The chemical problem at this site is one of mixed character. An exposed helix carries positive, negative and polar side chains close together, while the neighbouring strands offer small greasy patches, free backbone groups and further acids. A binder must bury something against the greasy patches without placing a charge beside its like or leaving polar groups unsatisfied. The target is a KaiB family protein, a family best known from the cyanobacterial circadian clock, and the binder is an antibody Fv made of a heavy (VH) and a light (VL) variable domain. Every structure and every outcome described here was computed, by modelling the complex and scoring its interface; nothing was measured.

Target sequence: MSNPQAGEEIWVFLLYVAGNSRRSVRANESLRKICDEYLRGRYTIEVIDLLEHPELAAREQIVAIPTLVRQLPLPVRKVIGDLSCEERVLAGLDLALPRCVTVSG

Starting design, VH and VL: VH: QVQLVQSGAEVVKPGASVKVSCKASGYYIGYHYMHWVRQAPGQGLEWIGSIEPGQGKTNYAQKFQGRATLTVDTSISTAYMELSRLRSDDTAVYYCTRLENGIYGTLSVWGKGTTVTVSS VL: DIVMTQTPLSLSVTPGQPASISCKSSQSLLYVLGINLLSWYLQKPGQSPQSLIYKASNRASGVPDRFSGSGSGTDFTLKISRVEAEDVGVYYCGQTLNNRATFGSGTKVEIK

Folding the sequences together gives this model.
């Protein structure tokens, strides 16, 4: 399980968040679960907290939190807003997906 | 303003266990791997392991596999390192340190260290 | 794990003179996007380590420009163009591939 495939394409993600806001925390959790399920050993995630690095919001044109950016593979893709739905994230990242199942709390 | 605050010094007997805590402030602990590194008196830095705090995935140096246990409680923003079956050569300062994830790859924030003394 | 070999083990330097530290890794540290996951750390007497250089050549925030890093793959160098008294301490190279880490043995820098 923990043996990454050498030479396989590595997916590079940037996740822009704001502190420990509920949406930010959920986005981080969802992204890591999705990556572990679909990209096991073939991804890296850089979490960019705009409270730590406020200058990056303007420079990178981040207009909403959270924002997920797939840097690799090309082309660059962005997914903005509530990232808790697997289907939205998979579609935004151009990954094959089963039906998104939202379990009402 | 990001900082890691570690628990105080410990004096323990051989064969016992110690659990060192590391409280993160100024950021959400779930965003970054936490690493643990120790330094015996007069010696260099020795990596113990790392933990992904959300899912609990861990990596351990082979030397510590089976003796070290890393955990994180995100609800209180605290990481823990437990080391069992202590010997005198486990006497060291134990550091927690935050990995800048992704492409930065540096251990950017360090705790001040917790001295663990194993004394018979 | 990746072995980091650091030379020299110690340097005694006249103030204002340059210093150079070599770090060699047993495997390439080249990662995605052409980036080397090699950092340099300074541990001043009585203190925790602090990050000086990341990605082989990028200075961490607040680090003076007399510190520079270079190299790629398996061979890396830290240079201090003019050593000052505040630079005294032990310098470590370290790698962080695959969410693991290993460090060189350290180079103690002292003022003559």
């Amino acid at each position: 399980m923990s043996n990454p495939q050498a030479g396989e394409e590595i997916w590079v993600f940037l996740l822009y968040v704001a502190g420990n806001s509920r949406r930010s925390v959920r986005a981080n959790e969802s992204l890591r679960k999705i990556c572990d399920e679909y990209l096991r050993g073939r991804y890296t995630i850089e979490v960019i907290d705009l409270l730590e690095h406020p200058e990056l919001a303007a420079r990178e044109q981040i207009v909403a939190i959270p924002t997920l950016v797939r840097q690799l593979p090309l082309p660059v893709r962005k997914v903005i807003g509530d990232l808790s739905c697997e289907e939205r994230v998979l579609a935004g990242l151009d990954l094959a997906l089963p039906r998104c199942v939202t379990v009402s709390g | 303003q990001v900082q890691l605050v570690q628990s105080g010094a410990e004096v323990v007997k051989p064969g016992a266990s110690v659990k060192v805590s590391c409280k993160a402030s100024g950021y959400y602990i779930g965003y970054h791997y936490m690493h643990w590194v120790r330094q015996a008196p007069g010696q260099g830095l020795e990596w113990i392991g790392s933990i992904e705090p959300g899912q609990g995935k861990t990596n351990y140096a082979q030397k510590f596999q089976g003796r070290a246990t890393l955990t994180v409680d995100t609800s209180i923003s605290t990481a823990y390192m437990e080391l069992s079956r202590l010997r005198s050569d486990d006497t060291a300062v134990y550091y927690c340190t935050r990995l800048e994830n992704g492409i930065y790859g540096t251990l950017s924030v360090w705790g001040k260290g917790t001295t663990v003394t194993v004394s018979s | 794990d990746i072995v980091m070999t650091q030379t020299p083990l110690s340097l005694s330097v006249t103030p204002g003179q340059p210093a150079s530290i070599s770090c060699k890794s047993s495997q390439s540290l080249l990662y995605v996007l052409g980036i080397n996951l090699l950092s340099w750390y300074l541990q001043k007497p009585g203190q925790s380590p602090q990050s000086l250089i990341y990605k082989a050549s990028n200075r961490a925030s607040g680090v003076p420009d007399r510190f520079s890093g270079s190299g790629s793959g398996t061979d890396f160098t830290l240079k201090i163009s003019r050593v000052e008294a505040e630079d005294v301490g032990v310098y470590y190279c370290g790698q962080t591939l695959n969410n693991r880490a290993t460090f060189g043995s350290g180079t103690k820098v002292e003022i003559k």

Numbering runs sequentially along each chain and does not follow an antibody scheme. In the starting model, VH CDR-H1 lay over the helix and its neighbours: VH Tyr28 sat against target Asn20 and Val25, and VH Tyr31 filled the space between target Val17, Gly19, Asn28 and Val47. VH Glu52 paired with target Arg32. CDR-H3 faced target Glu46 and Glu52, and VL CDR-L1 covered target Ile10, Val12 and Leu72.

The first step made the mutation H32Y in VH. His32 sits in CDR-H1, where it only brushed target Val47. The change was predicted to be strongly deleterious, and the working design stayed as it was. The model no longer placed Tyr32 with any confidence, so there were no new contacts to read, and the old, slight contact does not explain so large a loss.

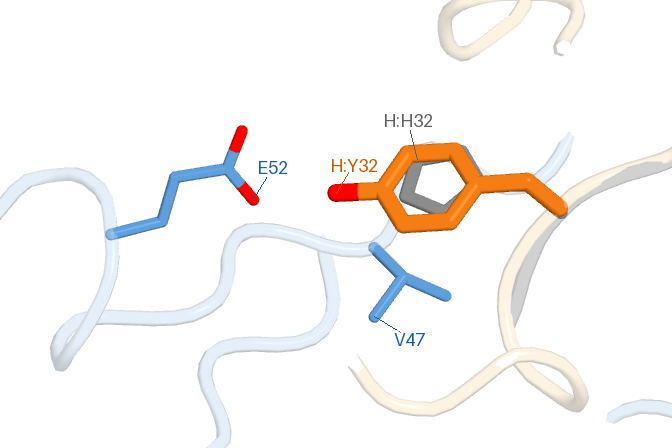
Close-up of VH H32Y with target Val47 and Glu52; the old side chain is gray, the new one orange and the target's residues blue. The close-ups each come from a single predicted structure, whose polar contacts are dashed; the description keeps to bonds found in a majority of the models.

Next came R98Y in VH CDR-H3. Arg98 formed a salt bridge with target Glu52, and tyrosine cannot carry the positive charge that this needs. The mutation was nevertheless predicted to be neutral, and Arg98 was retained. Tyr98 found no lasting contact on the target. The salt bridge probably added little to the predicted binding, perhaps because pairing charges at a surface also costs them their water.

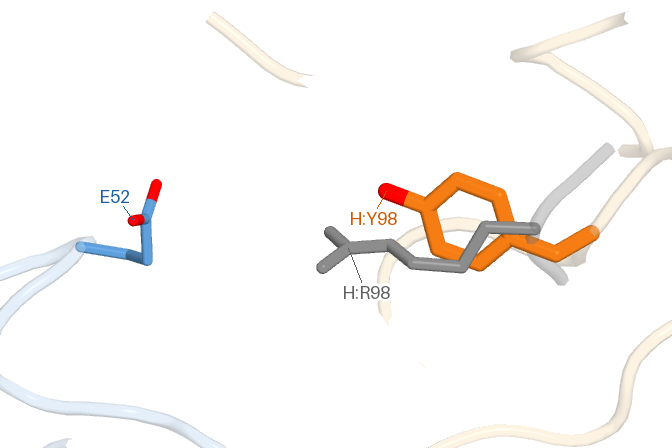
Close-up of VH R98Y beside target Glu52.

The third step turned to VH Tyr104, also in CDR-H3, which rested against target Glu46. The mutation was Y104F, which removes only the ring's hydroxyl. The variant scored level with the working design and was not carried forward. Phe104 kept the same contact with target Glu46. Since the hydroxyl had made no hydrogen bond to the target, there was likely little to lose.

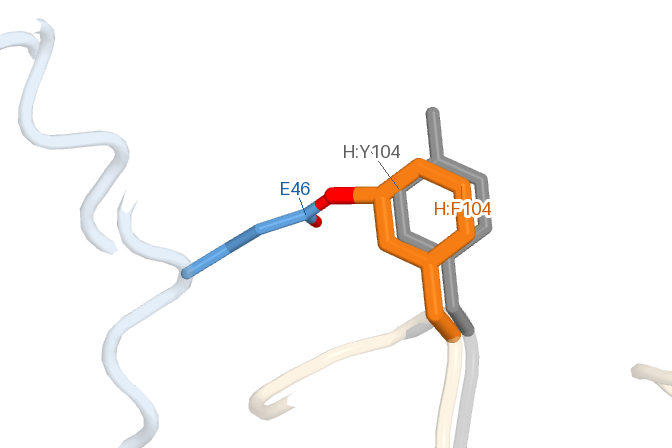
Close-up of VH Y104F against target Glu46.

Back in CDR-H1, the mutation Y28H replaced the tyrosine that lay against target Asn20 and Val25. This variant was predicted to score far below the working design, which remained unchanged. No trustworthy position emerged for His28. A likely reason is that histidine, smaller and more polar than tyrosine, is a poorer partner for a surface that includes a valine.

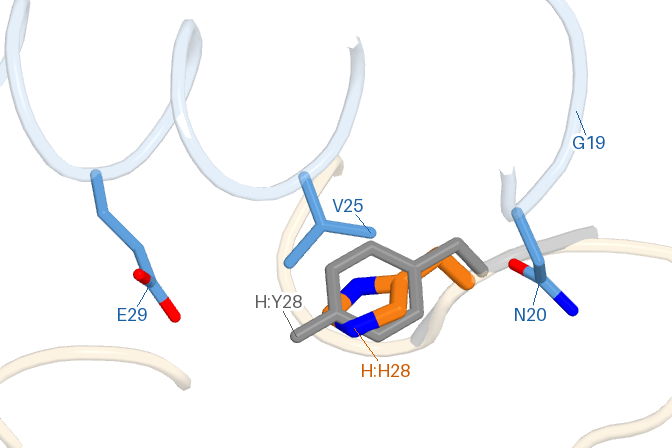
Close-up of VH Y28H with target Gly19, Asn20, Val25 and Glu29.

The following step, Y31T, concerned the most connected residue of CDR-H1. VH Tyr31 packed among target Val17, Gly19, Asn28 and Val47, its side chain hydrogen-bonded to the backbone of target Gly19, and its own backbone hydrogen-bonded to target Arg32. The mutation was predicted to be strongly deleterious, so Tyr31 stayed. The model gave no reliable placement for Thr31. Threonine has no aromatic ring, and the loss of that broad packing surface probably accounts for much of the damage.

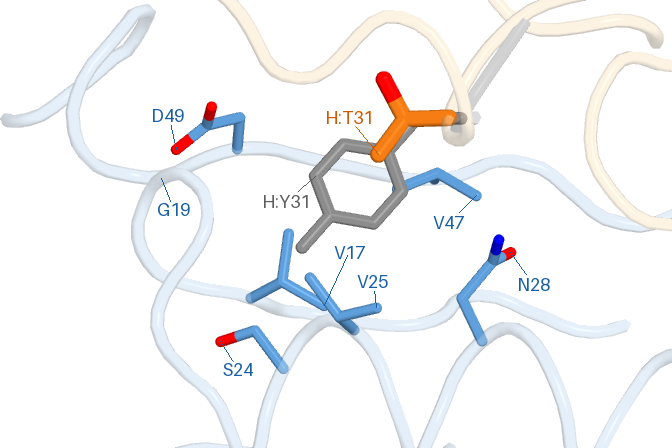
Close-up of VH Y31T, laid onto the earlier design's pose, with target Val17, Gly19, Ser24, Val25, Asn28, Val47 and Asp49.

In CDR-H3, VH Glu100 sat close to target Glu52, one negative charge facing another. The mutation E100Y was predicted to be beneficial, and it entered the working design. Tyr100 packed against target His53 and hydrogen-bonded to it. Relief from the repulsion and the new contacts with the histidine could both have contributed; this single change cannot separate them.

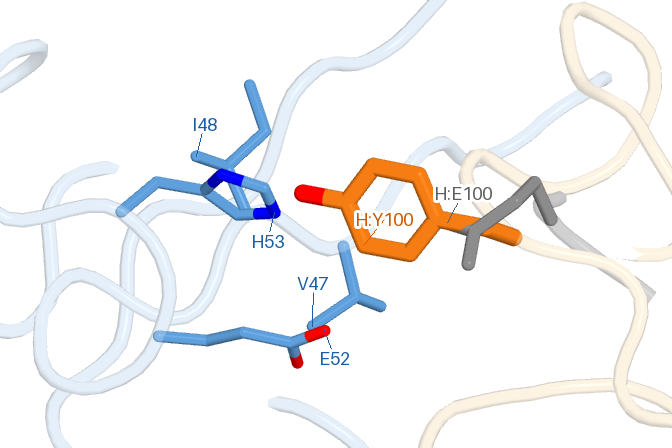
Close-up of VH E100Y with target Val47, Ile48, Glu52 and His53.

With Tyr100 in place, the next mutation was Q55Y in CDR-H2. At this stage VH Gln55 made only light contact with target Arg32 and Asp36. The prediction was neutral, and Gln55 was kept. Tyr55 grazed target Glu29, Lys33 and Asp36 instead. One set of weak contacts had been exchanged for another, which fits the lack of change.

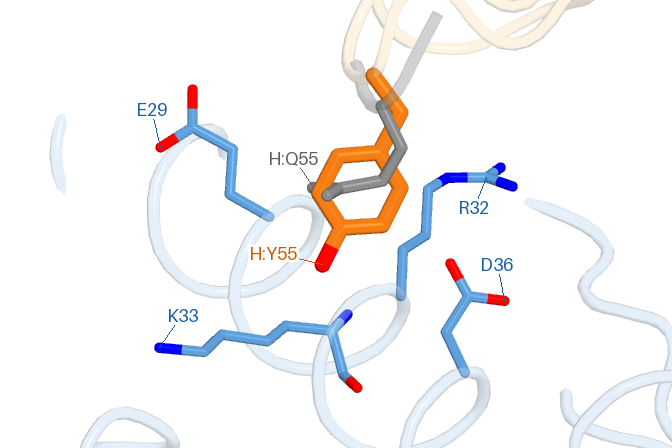
Close-up of VH Q55Y with target Glu29, Arg32, Lys33 and Asp36.

The mutation Y104F was then made in the presence of Tyr100. VH Tyr104 still leaned on target Glu46, as it had at the start. The variant scored neither clearly above nor clearly below the working design, which kept its tyrosine. Phe104 held the same contact, so the hydroxyl again appears dispensable.

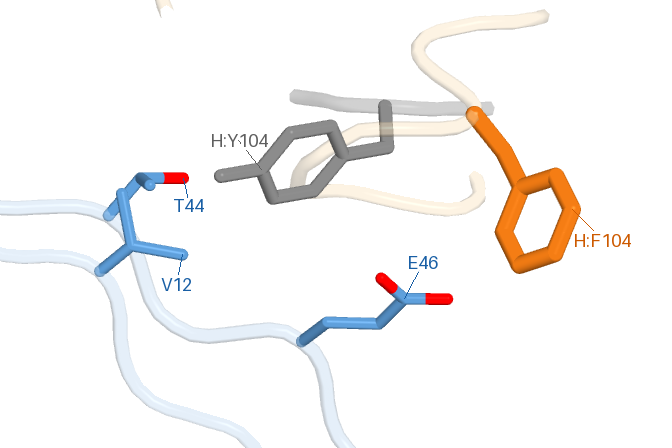
Close-up of VH Y104F, made with Tyr100 present, alongside target Val12, Thr44 and Glu46.

One residue earlier in CDR-H3, VH Ile103 touched target Thr44 only lightly. The mutation I103L keeps the side chain's size and greasy nature but moves its branch point. It scored above the working design and was carried forward as a predicted gain. Leu103 packed against target Thr44 and Glu46, and its backbone formed a hydrogen bond to target Glu46. The different shape of leucine probably let the loop settle closer to the strand.

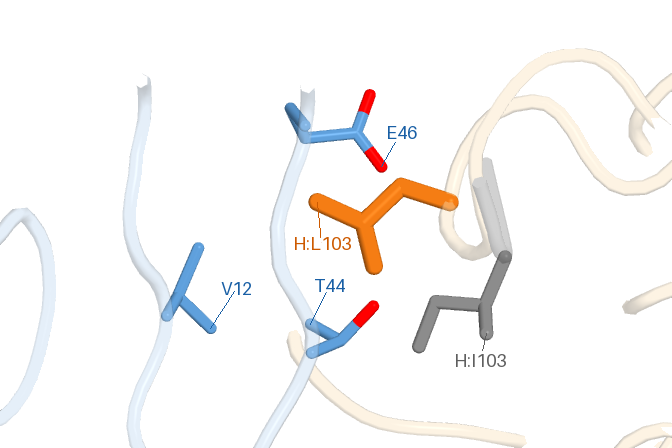
Close-up of VH I103L with target Val12, Thr44 and Glu46.

The light chain was next, with T96V in CDR-L3. VL Thr96 had no lasting contact with the target. The mutation was predicted to be neutral and was not adopted. Val96 just reached target Met1. Elsewhere in the model, VH Tyr100 gained a hydrogen bond to target Glu46, and the backbone of VH Gly102 gained one to target Thr44, yet these brought no predicted improvement, and the contacts do not show why.

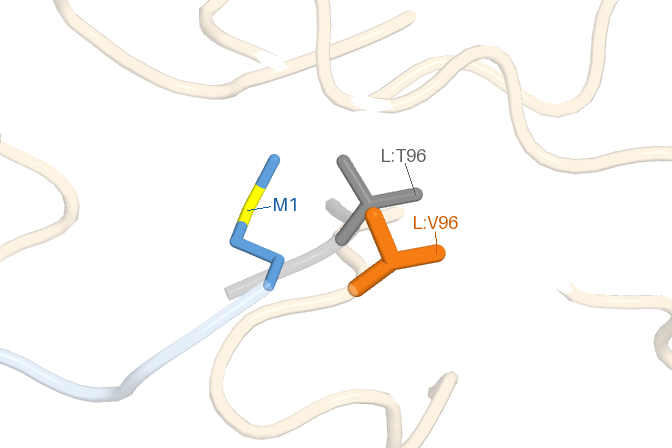
Close-up of VL T96V near target Met1.

Returning to CDR-H2, the mutation was G54S. VH Gly54, with no side chain, made no stable contact with the target. The serine variant was predicted to be beneficial and became the working design. Ser54 lightly touched target Asn28, Glu29 and Arg32, while the neighbouring VH Gln55 now packed against target Lys33 and hydrogen-bonded through its side chain to the backbone of target Glu29. A small, uncharged polar group seems to suit this polar stretch of helix, though part of the gain may have come through Gln55.

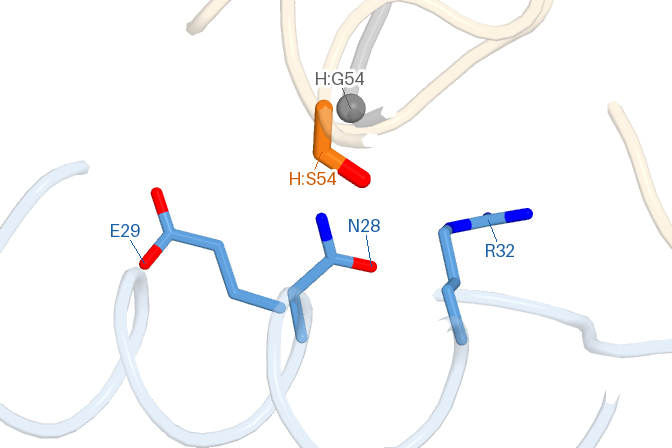
Close-up of VH G54S with target Asn28, Glu29 and Arg32.

H32Y was then made in this changed background, where VH His32 still only skimmed target Val47. This time the outcome was neutral, and His32 remained. Tyr32 was placed clearly, packing against target Val47 and hydrogen-bonding to its backbone. VH Asn101 and Leu103 also gained contacts with the strand, but VH Gly102 lost its backbone-to-backbone hydrogen bond with target Ile45. That loss may have offset the gains. Why the same mutation was so harmful in the starting design remains unexplained.

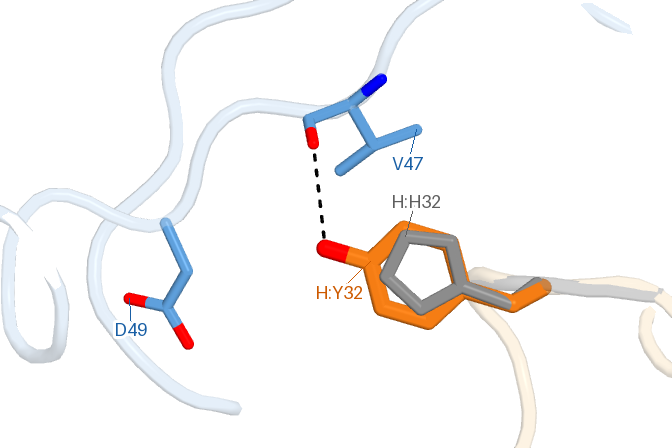
Close-up of VH H32Y, made with Tyr100, Leu103 and Ser54 present, with target Val47 and Asp49.

The mutation N98R put a positive charge into VL CDR-L3, at a position where Asn98 had no steady partner on the target. It was predicted to be neutral, and the asparagine was kept. Arg98 found no steady partner either. Contacts in VH CDR-H3 were reshuffled: Asn101 gained packing on target Glu46 and a hydrogen bond to the backbone of target Val47, and the backbone of Gly102 exchanged its bond with target Ile45 for one to target Glu46, while Tyr104 lost its contact with Glu46. Gains and losses may simply have balanced.

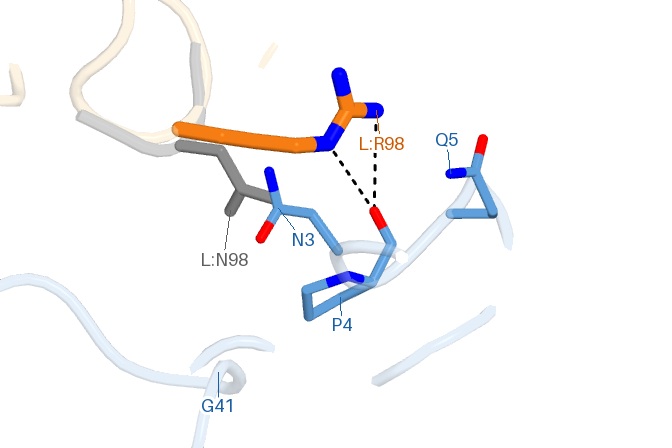
Close-up of VL N98R near target Asn3, Pro4, Gln5 and Gly41.

VH Tyr104 came up once more, this time as Y104S, a mutation that removes the whole ring resting on target Glu46. The predicted effect was neutral, and Tyr104 stayed in the working design. Ser104 was too short to keep a lasting contact with the target. The ring's packing on this charged residue therefore seems to have been worth little.

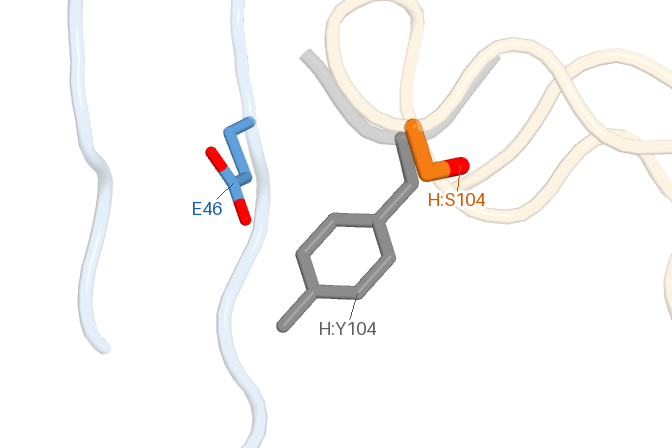
Close-up of VH Y104S near target Glu46.

At VL position 96, T96V was made on the current working design, in which Thr96 still lacked a firm contact. The variant scored about the same, and threonine was retained. Val96 made no firm contact either. Swapping a polar side chain for a greasy one of similar size probably matters little where the target is out of reach.

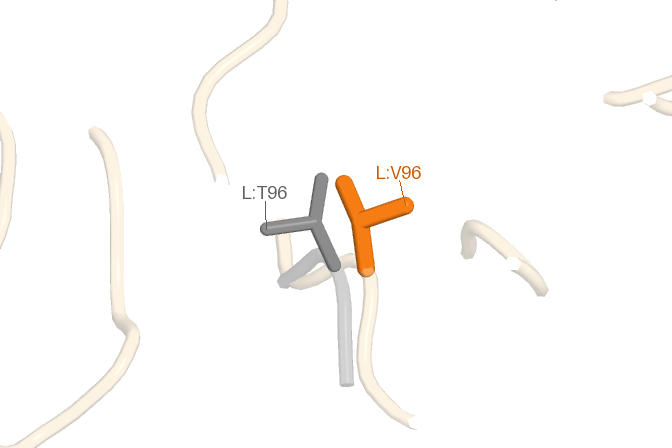
Close-up of VL T96V, made with Leu103 and Ser54 present in VH; no target residue is close enough to be drawn.

The next step, S54D, placed a negative charge in CDR-H2, where VH Ser54 lightly touched target Asn28, Glu29 and Arg32. The aspartate variant scored far below the working design, a strongly deleterious prediction, and Ser54 was kept. Asp54 lay against target Glu29, like charge beside like. VH Gln55 lost its hydrogen bond to the backbone of Glu29 and its packing on target Arg32, and VH Tyr31 lost its contact with target Gly19. Repulsion between the two acids is the likeliest cause.

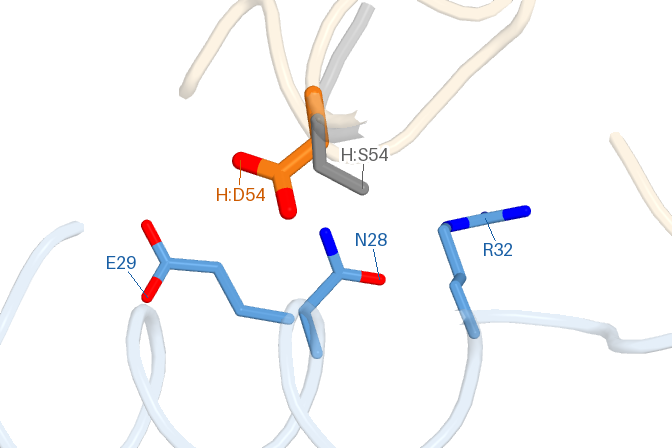
Close-up of VH S54D with target Asn28, Glu29 and Arg32.

In VL CDR-L3, L97T exchanged a greasy side chain for a smaller, more polar one. Leu97 had no stable contact with the target. The mutation was predicted to be neutral, and leucine stayed. Thr97 was equally without a stable contact, which fits the unchanged result.

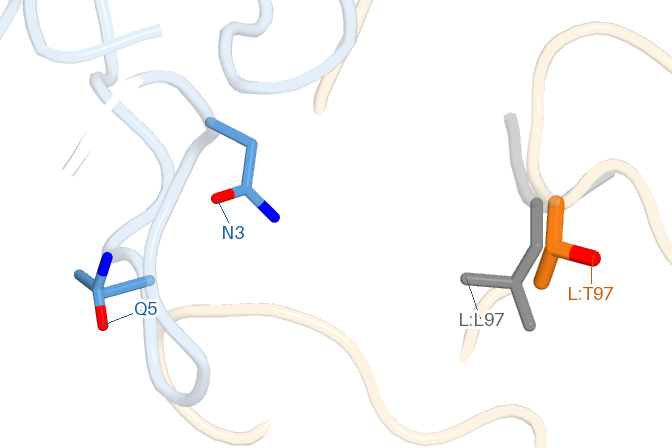
Close-up of VL L97T near target Asn3 and Gln5.

The overall best was therefore the working design carrying VH E100Y, I103L and G54S. It was predicted to score far above the starting design, with a confidently modelled interface.

Final design, VH and VL: VH: QVQLVQSGAEVVKPGASVKVSCKASGYYIGYHYMHWVRQAPGQGLEWIGSIEPSQGKTNYAQKFQGRATLTVDTSISTAYMELSRLRSDDTAVYYCTRLYNGLYGTLSVWGKGTTVTVSS VL: DIVMTQTPLSLSVTPGQPASISCKSSQSLLYVLGINLLSWYLQKPGQSPQSLIYKASNRASGVPDRFSGSGSGTDFTLKISRVEAEDVGVYYCGQTLNNRATFGSGTKVEIK

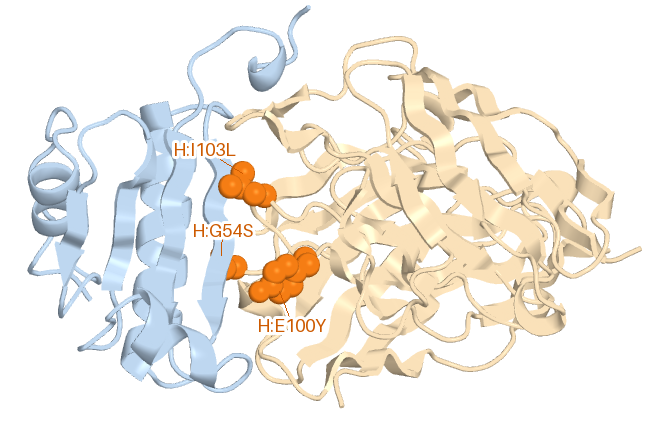
The whole final complex, with the target pale blue, the binder pale orange and the side chains that differ from the start shown as orange spheres.

What this target wants from a binder, as far as the predictions go, is first a pair of aromatic anchors in CDR-H1. VH Tyr28 against target Asn20 and Val25, and VH Tyr31 among target Val17, Gly19, Asn28 and Val47, are the positions to protect: histidine at the first and threonine at the second were both predicted to be very costly. At VH 32, histidine is the safer choice, since tyrosine was harmful in one background and neutral in another.

Over the helix, the predictions favor a small, uncharged polar side chain at VH 54. Serine was preferred to glycine, and aspartate, close to target Glu29, should be avoided. VH Gln55 can hydrogen-bond to the backbone of Glu29, although tyrosine did equally well there before Ser54 was present. In the final model, VH Glu52 pairs with target Arg32 and VH Lys57 with target Asp36. These opposite charges make sense, but neither position was varied.

In CDR-H3, a neutral aromatic that can hydrogen-bond is favored at VH 100, near target Glu52 and His53, over an acid. Leucine is favored over isoleucine at VH 103, though its packing on target Thr44 was not a lasting feature of later models. VH 98 and 104 tolerated the changes made there, as did VL 96, 97 and 98, where the side chains had little or no hold on the target. VL Tyr31, Val32 and Leu33 cover target Ile10, Thr44 and Leu72 in the final model, but they were never changed, so their importance remains open. The general advice is to keep the tyrosines of CDR-H1, match charges with their opposites, and keep acids away from target Glu29 and Glu52.